The target is the conjugal transfer protein TrbA from Pasteurellaceae, or possibly one domain of it: MPYQELIACNVYAIMQSKNISQNALASKMGVSKSTLSLFMNCKTSPRLEFLSKLAFALDTPLSNLFLPQNLDKQAKYYYINLLANKDTTPETNKTTVIIDLTPEQIRKLQTII

The starting nanobody, numbered sequentially along its chain, is: QVQLQESGGGLVQAGGSLRLSCAASGSTLTPILMDWDRQAPGKQRELVATILRGGIAFYADSVKGRFTISRDNAKNTVYLQMNSLKPEDTAVYYCNAVYLDRRRTPEEYWGQGTQVTVSS

Predicted complex (target, then binder):
Amino acid sequence: MPYQELIACNVYAIMQSKNISQNALASKMGVSKSTLSLFMNCKTSPRLEFLSKLAFALDTPLSNLFLPQNLDKQAKYYYINLLANKDTTPETNKTTVIIDLTPEQIRKLQTII
Amino acid sequence: QVQLQESGGGLVQAGGSLRLSCAASGSTLTPILMDWDRQAPGKQRELVATILRGGIAFYADSVKGRFTISRDNAKNTVYLQMNSLKPEDTAVYYCNAVYLDRRRTPEEYWGQGTQVTVSS
């Protein structure tokens, strides 16, 4: 379940309905513009404290960030673009392997690089 | 090619109910969202309800509490249950589905529409 994308979409919808810019929101939250931008693009894993500051700055209950808001076409396409641009690096497919290699095996690996 | 087929429209008295269906065919992929839009004569098309792949639903203020969007993934079908219908709900209702292809490019598909007419 892409909860972070849903939260970002809800935040976007609330900002549009209240005519609040990202710059104004970041200033009111006391965070940098880049910090808010990373959250809005789902590049961070926000803590509950960050979400509480966000809801307070938007003058909305914290629960509204998690529940479906009125979705207009702008918010719909914002959500679509978040999913289209999501990092697809398969972190859950990574496996850490610890192996001992001979010098010959190391040389073979270096030819691939 | 994805094709969307709406059904379930018709004439109903105010206070009545209808259930719209939209069957998707032509792809083995699951759409990232499906929605219902409507367009009344002389008005712009408006978003009525959206359901995300995970089952979370969104509604326009004008239909909250009266309309319910749902999906049946086994049948690749989305539904719109419309209760307590009002004359202002009269419109052509369009099904929409958005897919991500293998390159994660969004592709949007529309049905032909189904007429809903609510008499007073």

Every structure and every change in binding described here comes from a computer prediction, not a lab measurement.

What does Leu52→Ile do in the nanobody's CDR2? Predicted binding is essentially unchanged, and the starting design remains the incumbent. The model cannot place that design reliably on TrbA, so Leu52 has no contacts to compare. Ile52 rests against the target's Tyr79, but exchanging one greasy side chain for its isomer brings no clear benefit.

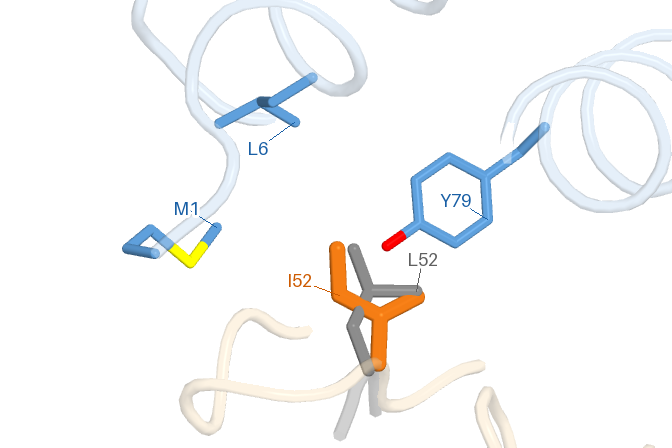
Leu52→Ile near target Met1, Leu6 and Tyr79, with the old side chain in gray, the new one in orange and target residues in blue. Throughout, dashed lines are the polar contacts of just the one model drawn; the discussion ignores those that don't recur across predictions.

How do Ile56→Met and Tyr59→Arg fare together in CDR2? The pair is computed to be unfavorable and is dropped. It introduces a more flexible hydrophobic side chain and a positive charge. Neither design docks convincingly, so contacts cannot explain the result.

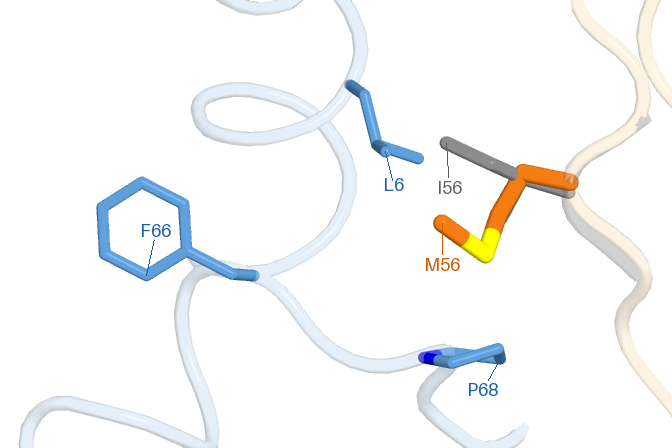
Ile56→Met with target Leu6, Phe66 and Pro68, the old binder overlaid on the new pose.

What about Leu100→Asp and Arg104→Tyr in CDR3? This variant is a predicted loss. The loop gains an acid and gives up a base, but its position on the target is uncertain before and after, and the cause stays open.

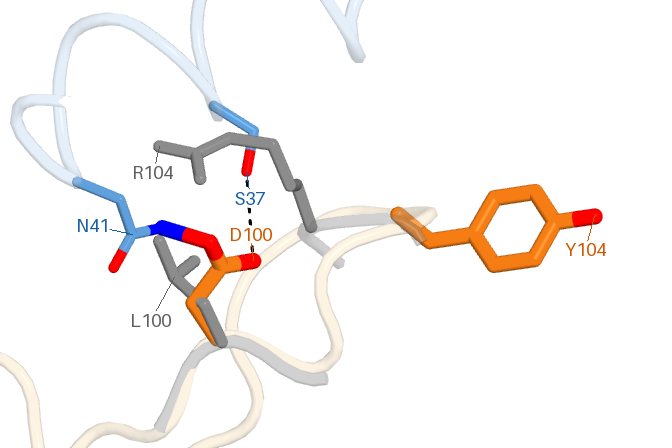
Leu100→Asp and Arg104→Tyr with target Ser37 and Asn41, the old binder overlaid on the new pose.

What happens with Ile32→Ser in CDR1, plus Ile56→Arg and Phe58→Leu in CDR2? The combination is computed to be unfavorable, leaving the starting design in place. Each edit reduces hydrophobic surface, which might matter, though there is still no dependable complex in which to check.

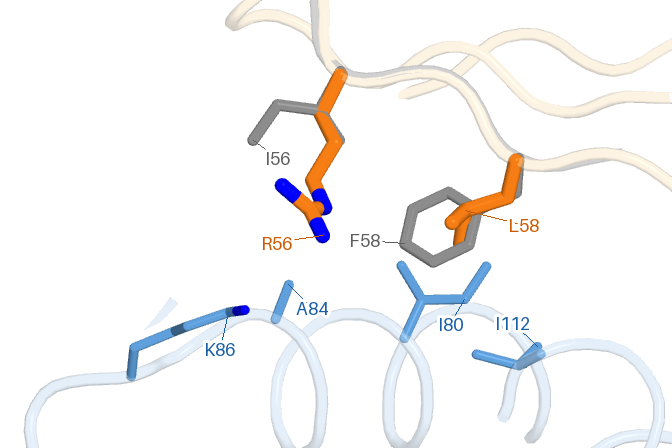
Phe58→Leu and Ile56→Arg with target Ile80, Ala84, Lys86 and Ile112, the old binder overlaid on the new pose.

How does the design respond to Arg53→Glu in CDR2 and Glu108→Phe in CDR3? The result is a predicted gain, and this variant becomes the incumbent. The nanobody now has a credible position on TrbA, with Phe108 lying against Tyr77 and Ile80 of a target helix. Glu53 makes no consistent contact. An aromatic ring suits that hydrophobic patch better than a carboxylate would, so Phe108 is the likelier contributor, although the edits are not tested separately.

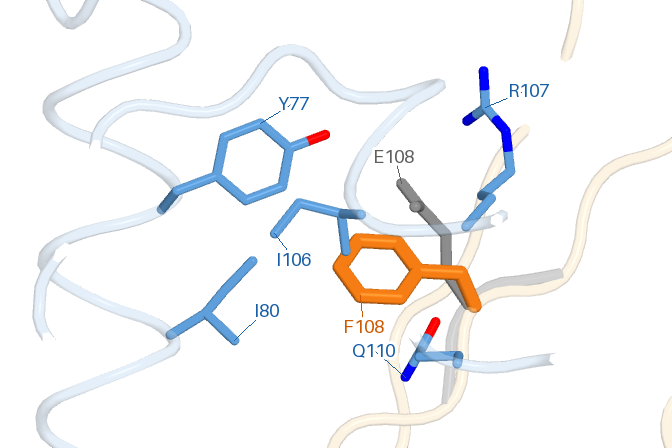
Glu108→Phe with target Tyr77, Ile80, Ile106, Arg107 and Gln110, the old binder overlaid on the new pose.

What does Leu33→Phe do on its own in CDR1? It produces a large predicted loss and is set aside. Leu33 sits against the target's Lys76 and Ile80, one helical turn apart, whereas with Phe33 the docking becomes uncertain. The larger, stiffer side chain may not fit among the neighbors it has in this design.

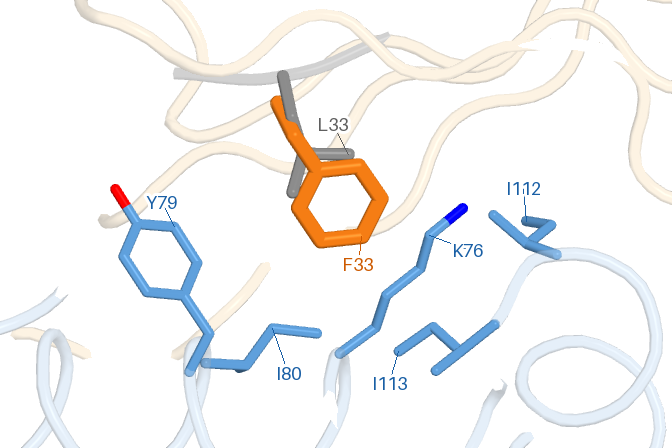
Leu33→Phe beside target Lys76, Tyr79, Ile80, Ile112 and Ile113.

What comes of Ile32→Ser and Asp35→Tyr in CDR1, combined with Arg104→Phe in CDR3? The set is computed to be strongly unfavorable. In the incumbent, Ile32 touches the target's Ile80 and Leu83, and Asp35 forms a salt bridge with Lys76. Arg104 leans on Ala84 and hydrogen-bonds to the backbone of Leu83 and Lys86. The replacements are poorly equipped for those jobs, and the variant has no reliable placement, but the blame cannot be divided among them.

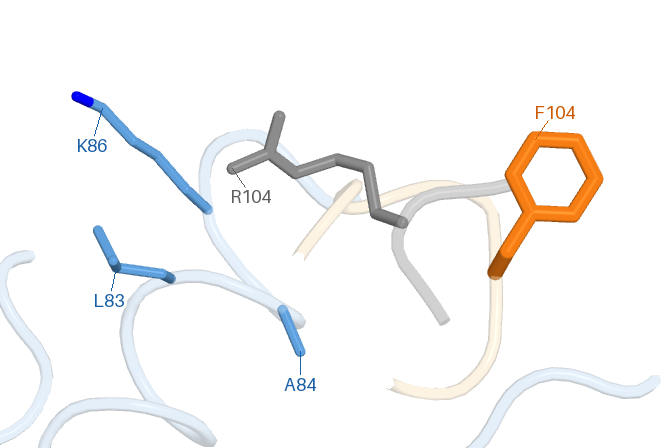
Arg104→Phe with target Leu83, Ala84 and Lys86, the variant overlaid on the earlier pose.

How does Val98→Tyr fare alone in CDR3? It is a predicted loss, so the incumbent stays. Val98 contacts the target's Ile80, while the Tyr98 variant cannot be positioned with confidence. Tyrosine needs much more room than valine, and the present arrangement may not provide it.

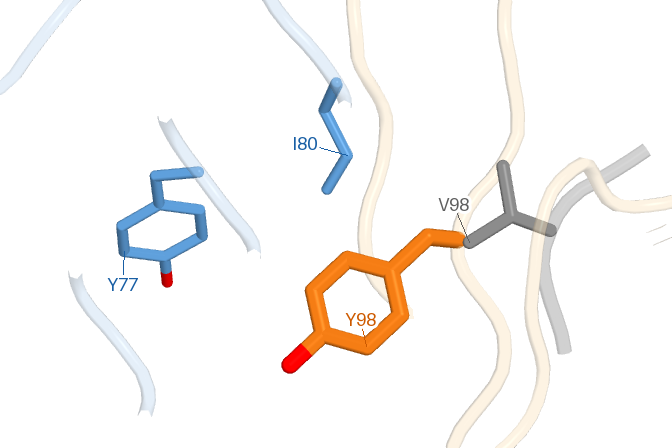
Val98→Tyr beside target Tyr77 and Ile80.

What if Ile32→Tyr and Asp35→Gly in CDR1 accompany Asn96→Gln in CDR3? A large loss is predicted, with no trustworthy docking. Tyr32 puts a bulky ring where isoleucine meets the target's Ile80 and Leu83, and Gly35 cannot form the salt bridge to Lys76. Asn96 has no stable contact to lose, which points tentatively to the CDR1 edits.

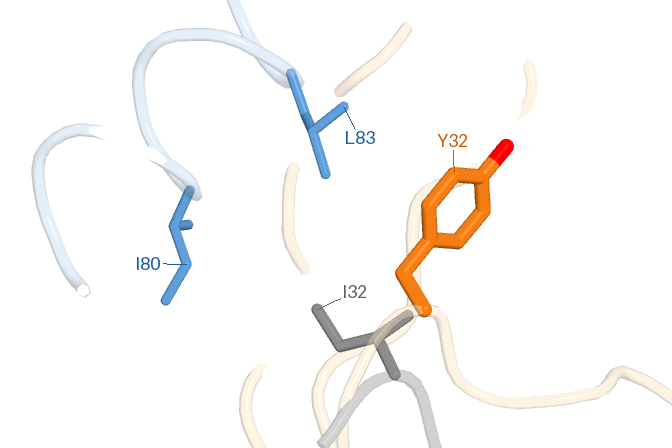
Ile32→Tyr beside target Ile80 and Leu83.

What is the effect of Thr50→Tyr in CDR2? The edit is computed to be favorable and joins the incumbent. Thr50 makes no lasting contact, but Tyr50 reaches the target's Leu71, in the loop before the helix, and Lys76. Its ring probably fills unused space against the leucine and the hydrocarbon stem of the lysine.

Other nanobody residues adjust too. Framework Leu47 gains contact with Leu71 and Lys76, Ile56 meets the target's Leu6, and Phe58 lets go of Leu71.

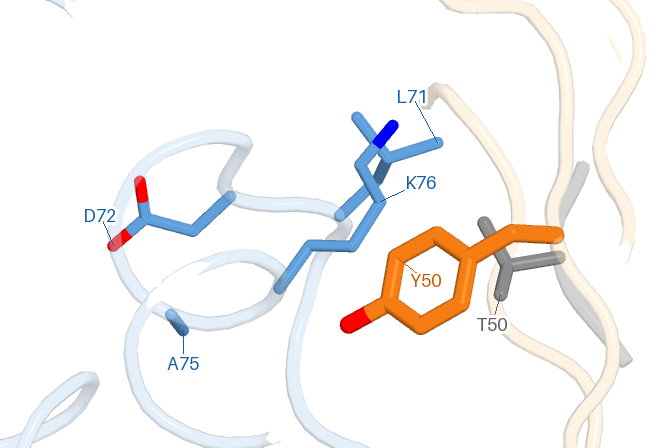
Thr50→Tyr beside target Leu71, Asp72, Ala75 and Lys76.

What follows from Asp35→Gly in CDR1 with Phe58→Asn in CDR2? The pair is computed to be highly unfavorable, and the model can no longer settle on a complex. Gly35 gives up the charge pairing with the target's Lys76, while Asn58 removes the ring that covers Pro68 and Gln69. Every variant that replaces Asp35 has been a large predicted loss, which suggests the salt bridge matters, though each also carries other edits.

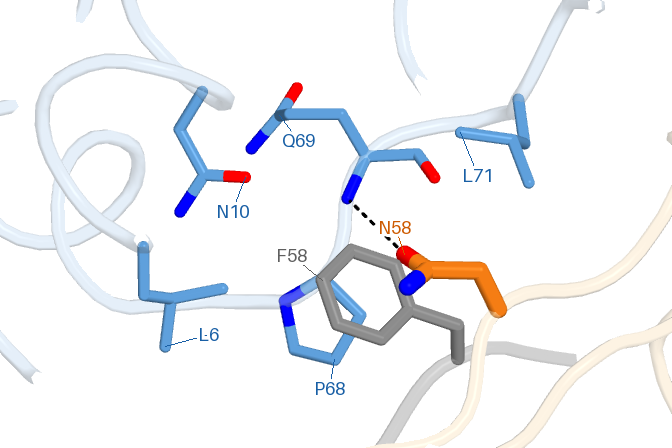
Phe58→Asn beside target Leu6, Asn10, Pro68, Gln69 and Leu71.

How do Leu33→Val, Tyr50→Glu and Val98→Leu work together across the three CDRs? They bring a steep predicted loss and an uncertain placement. Val33 shortens a side chain touching the target's Lys76 and Ile80, and Leu98 lengthens another that touches Ile80. Glu50 could in principle pair with Lys76, but it sacrifices the ring against Leu71. That is a plausible cost, although this variant does not isolate it.

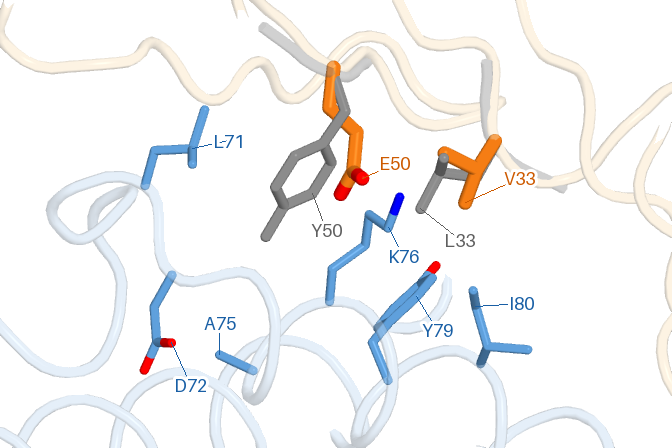
Tyr50→Glu and Leu33→Val with target Leu71, Asp72, Ala75, Lys76, Tyr79 and Ile80, the variant overlaid on the earlier pose.

What about the neighboring CDR1 edits Ile32→Leu and Leu33→Met? They are computed to be unfavorable and are not kept. Position 32 retains the target's Leu83 but trades Ile80 for Tyr79. Met33 keeps Lys76 and Ile80 and adds Tyr79, while the nanobody's Leu47 loses Lys76. These modest exchanges do not clearly explain the result, and they show that reaching an extra residue need not improve a design.

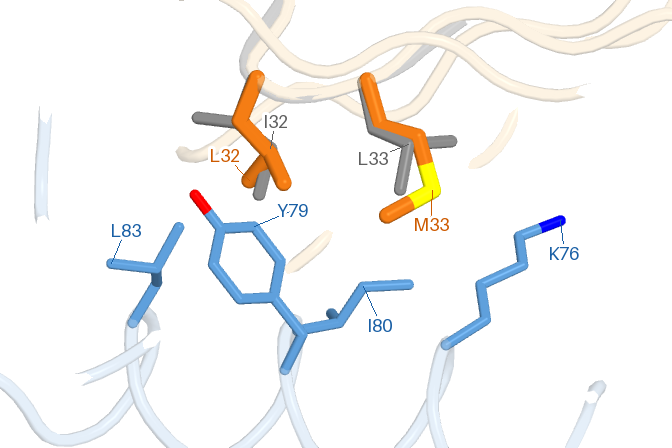
Leu33→Met and Ile32→Leu beside target Lys76, Tyr79, Ile80 and Leu83.

What do Leu52→Tyr in CDR2 and Arg104→Met in CDR3 do? The prediction is a large loss, without a dependable docking. Leu52 lies against the target's Met1 and Tyr79, where tyrosine may be too bulky. Arg104 touches Ala84 and Lys86 and hydrogen-bonds to the backbone of Leu83. Methionine offers similar flexibility but cannot donate that bond, so either edit could be responsible.

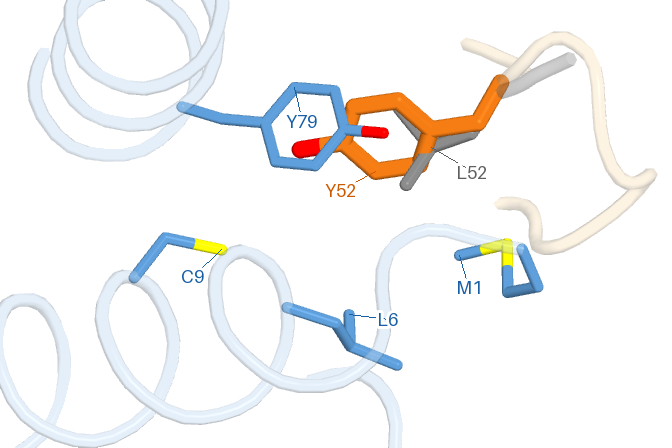
Leu52→Tyr with target Met1, Leu6, Cys9 and Tyr79, the variant overlaid on the earlier pose.

How does Ala57→Val in CDR2 fare with Phe108→Ser in CDR3? This pairing is computed to be strongly unfavorable, and its position on TrbA is unresolved. Ala57 only grazes the target's Pro68, whereas Phe108 covers Tyr77 and Ile80. A small polar serine would leave that patch exposed, which seems the likelier cause, though crowding by Val57 cannot be excluded.

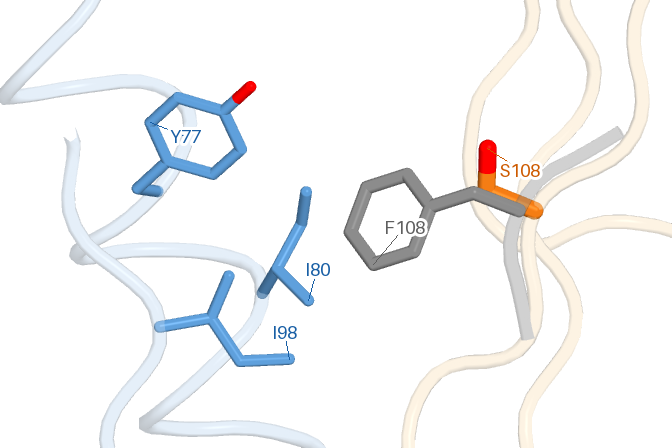
Phe108→Ser with target Tyr77, Ile80 and Ile98, the variant overlaid on the earlier pose.

What happens when Leu33→Phe, Phe58→Trp and Val98→Tyr are made at once, one in each CDR? Together they yield a predicted gain, and all are carried into the incumbent. The nanobody shifts on the target. Phe33 keeps Lys76 and Ile80 and adds Leu71 and Tyr79. Trp58 extends the contact with Pro68 and Gln69 to Asn70. Tyr98 spreads beyond Ile80 to Lys73, Lys76 and Tyr77.

Elsewhere, the nanobody's Ile32 reaches Tyr79, Leu100 meets Ile80, and Tyr50 hydrogen-bonds to the backbone of Gln69. Leu47 withdraws from Leu71, Lys73 and Lys76.

Phe33 and Tyr98 were each predicted losses alone, before Tyr50 was present. The shifted arrangement may give the rings room they previously lacked, but no single edit can take the credit.

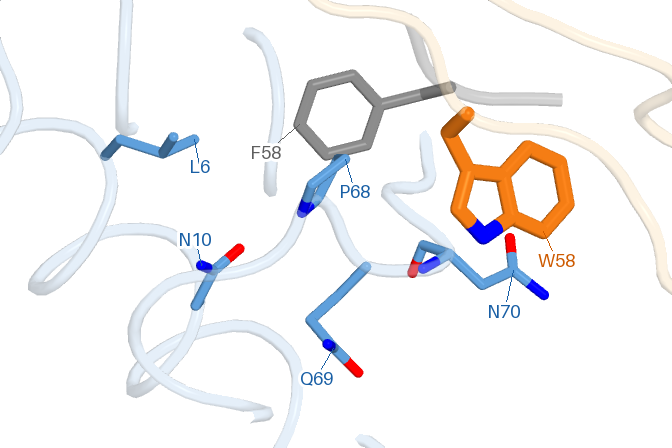
Phe58→Trp beside target Leu6, Asn10, Pro68, Gln69 and Asn70.

What is the effect of Phe33→Arg in CDR1 with Arg104→Trp in CDR3? A large loss is predicted, and the incumbent stands. The nanobody docks differently. Arg33 leaves the target's Leu71, Lys76 and Tyr79, instead touching Ile80 and Ala84 and hydrogen-bonding to Asn81 and Asn85.

Arg104 had a salt bridge with the target's Asp87 and hydrogen bonds to the backbone of Leu83 and Ala84. Trp104 moves to Pro68, Leu71, Lys76 and Tyr79, with its own backbone bonding to Tyr79. The new contacts apparently do not make up for losing a central aromatic ring and a polar anchor.

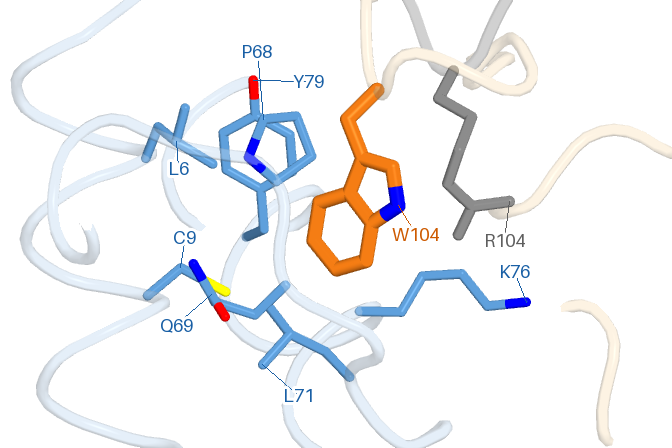
Arg104→Trp with target Leu6, Cys9, Pro68, Gln69, Leu71, Lys76 and Tyr79, the old binder overlaid on the new pose.

The best design overall carries Leu33→Phe, Thr50→Tyr, Arg53→Glu, Phe58→Trp, Val98→Tyr and Glu108→Phe. It is a large predicted gain over the start, with a confidently modelled interface.

Its sequence is: QVQLQESGGGLVQAGGSLRLSCAASGSTLTPIFMDWDRQAPGKQRELVAYILEGGIAWYADSVKGRFTISRDNAKNTVYLQMNSLKPEDTAVYYCNAYYLDRRRTPEFYWGQGTQVTVSS

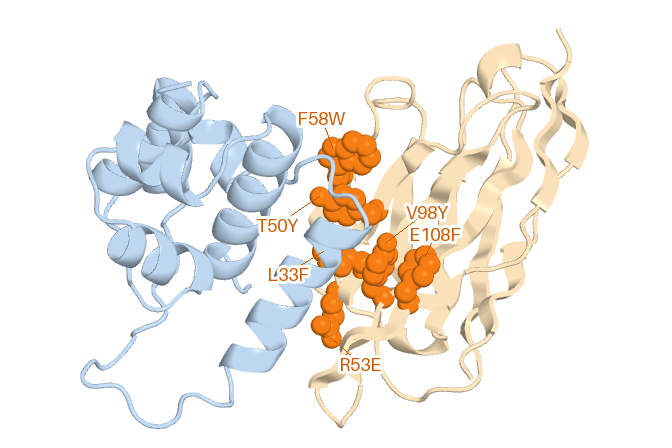
The final complex, with TrbA in pale blue, the nanobody in pale orange and side chains that differ from the start as orange spheres.

The predictions favor a binder that covers TrbA's helix from Lys73 to Ala84 with hydrophobic side chains, centered on Ile80. The nanobody's aromatic Phe33, Tyr98 and Phe108 form the core, and Pro106 adds contact with Tyr77 and Ile80. Aliphatic Ile32, Leu52 and Leu100 fill in around Tyr79, Leu83 and Ala84. The target loop from Pro68 to Leu71 suits large rings at binder positions 50 and 58, with Ile56 alongside against Met1 and Pro68.

Polar partners complete the favored pattern: an acid at binder position 35 for the target's Lys76, and arginine at 104 for Asp87 and the backbone at the helix's end. The predictions argue against removing these charges or putting small or charged residues in place of the aromatics, though that evidence comes from combined edits. They also caution against adding bulk at 33 or 98 in isolation, since those rings are favored only together, in a design that also has Tyr50 and Trp58.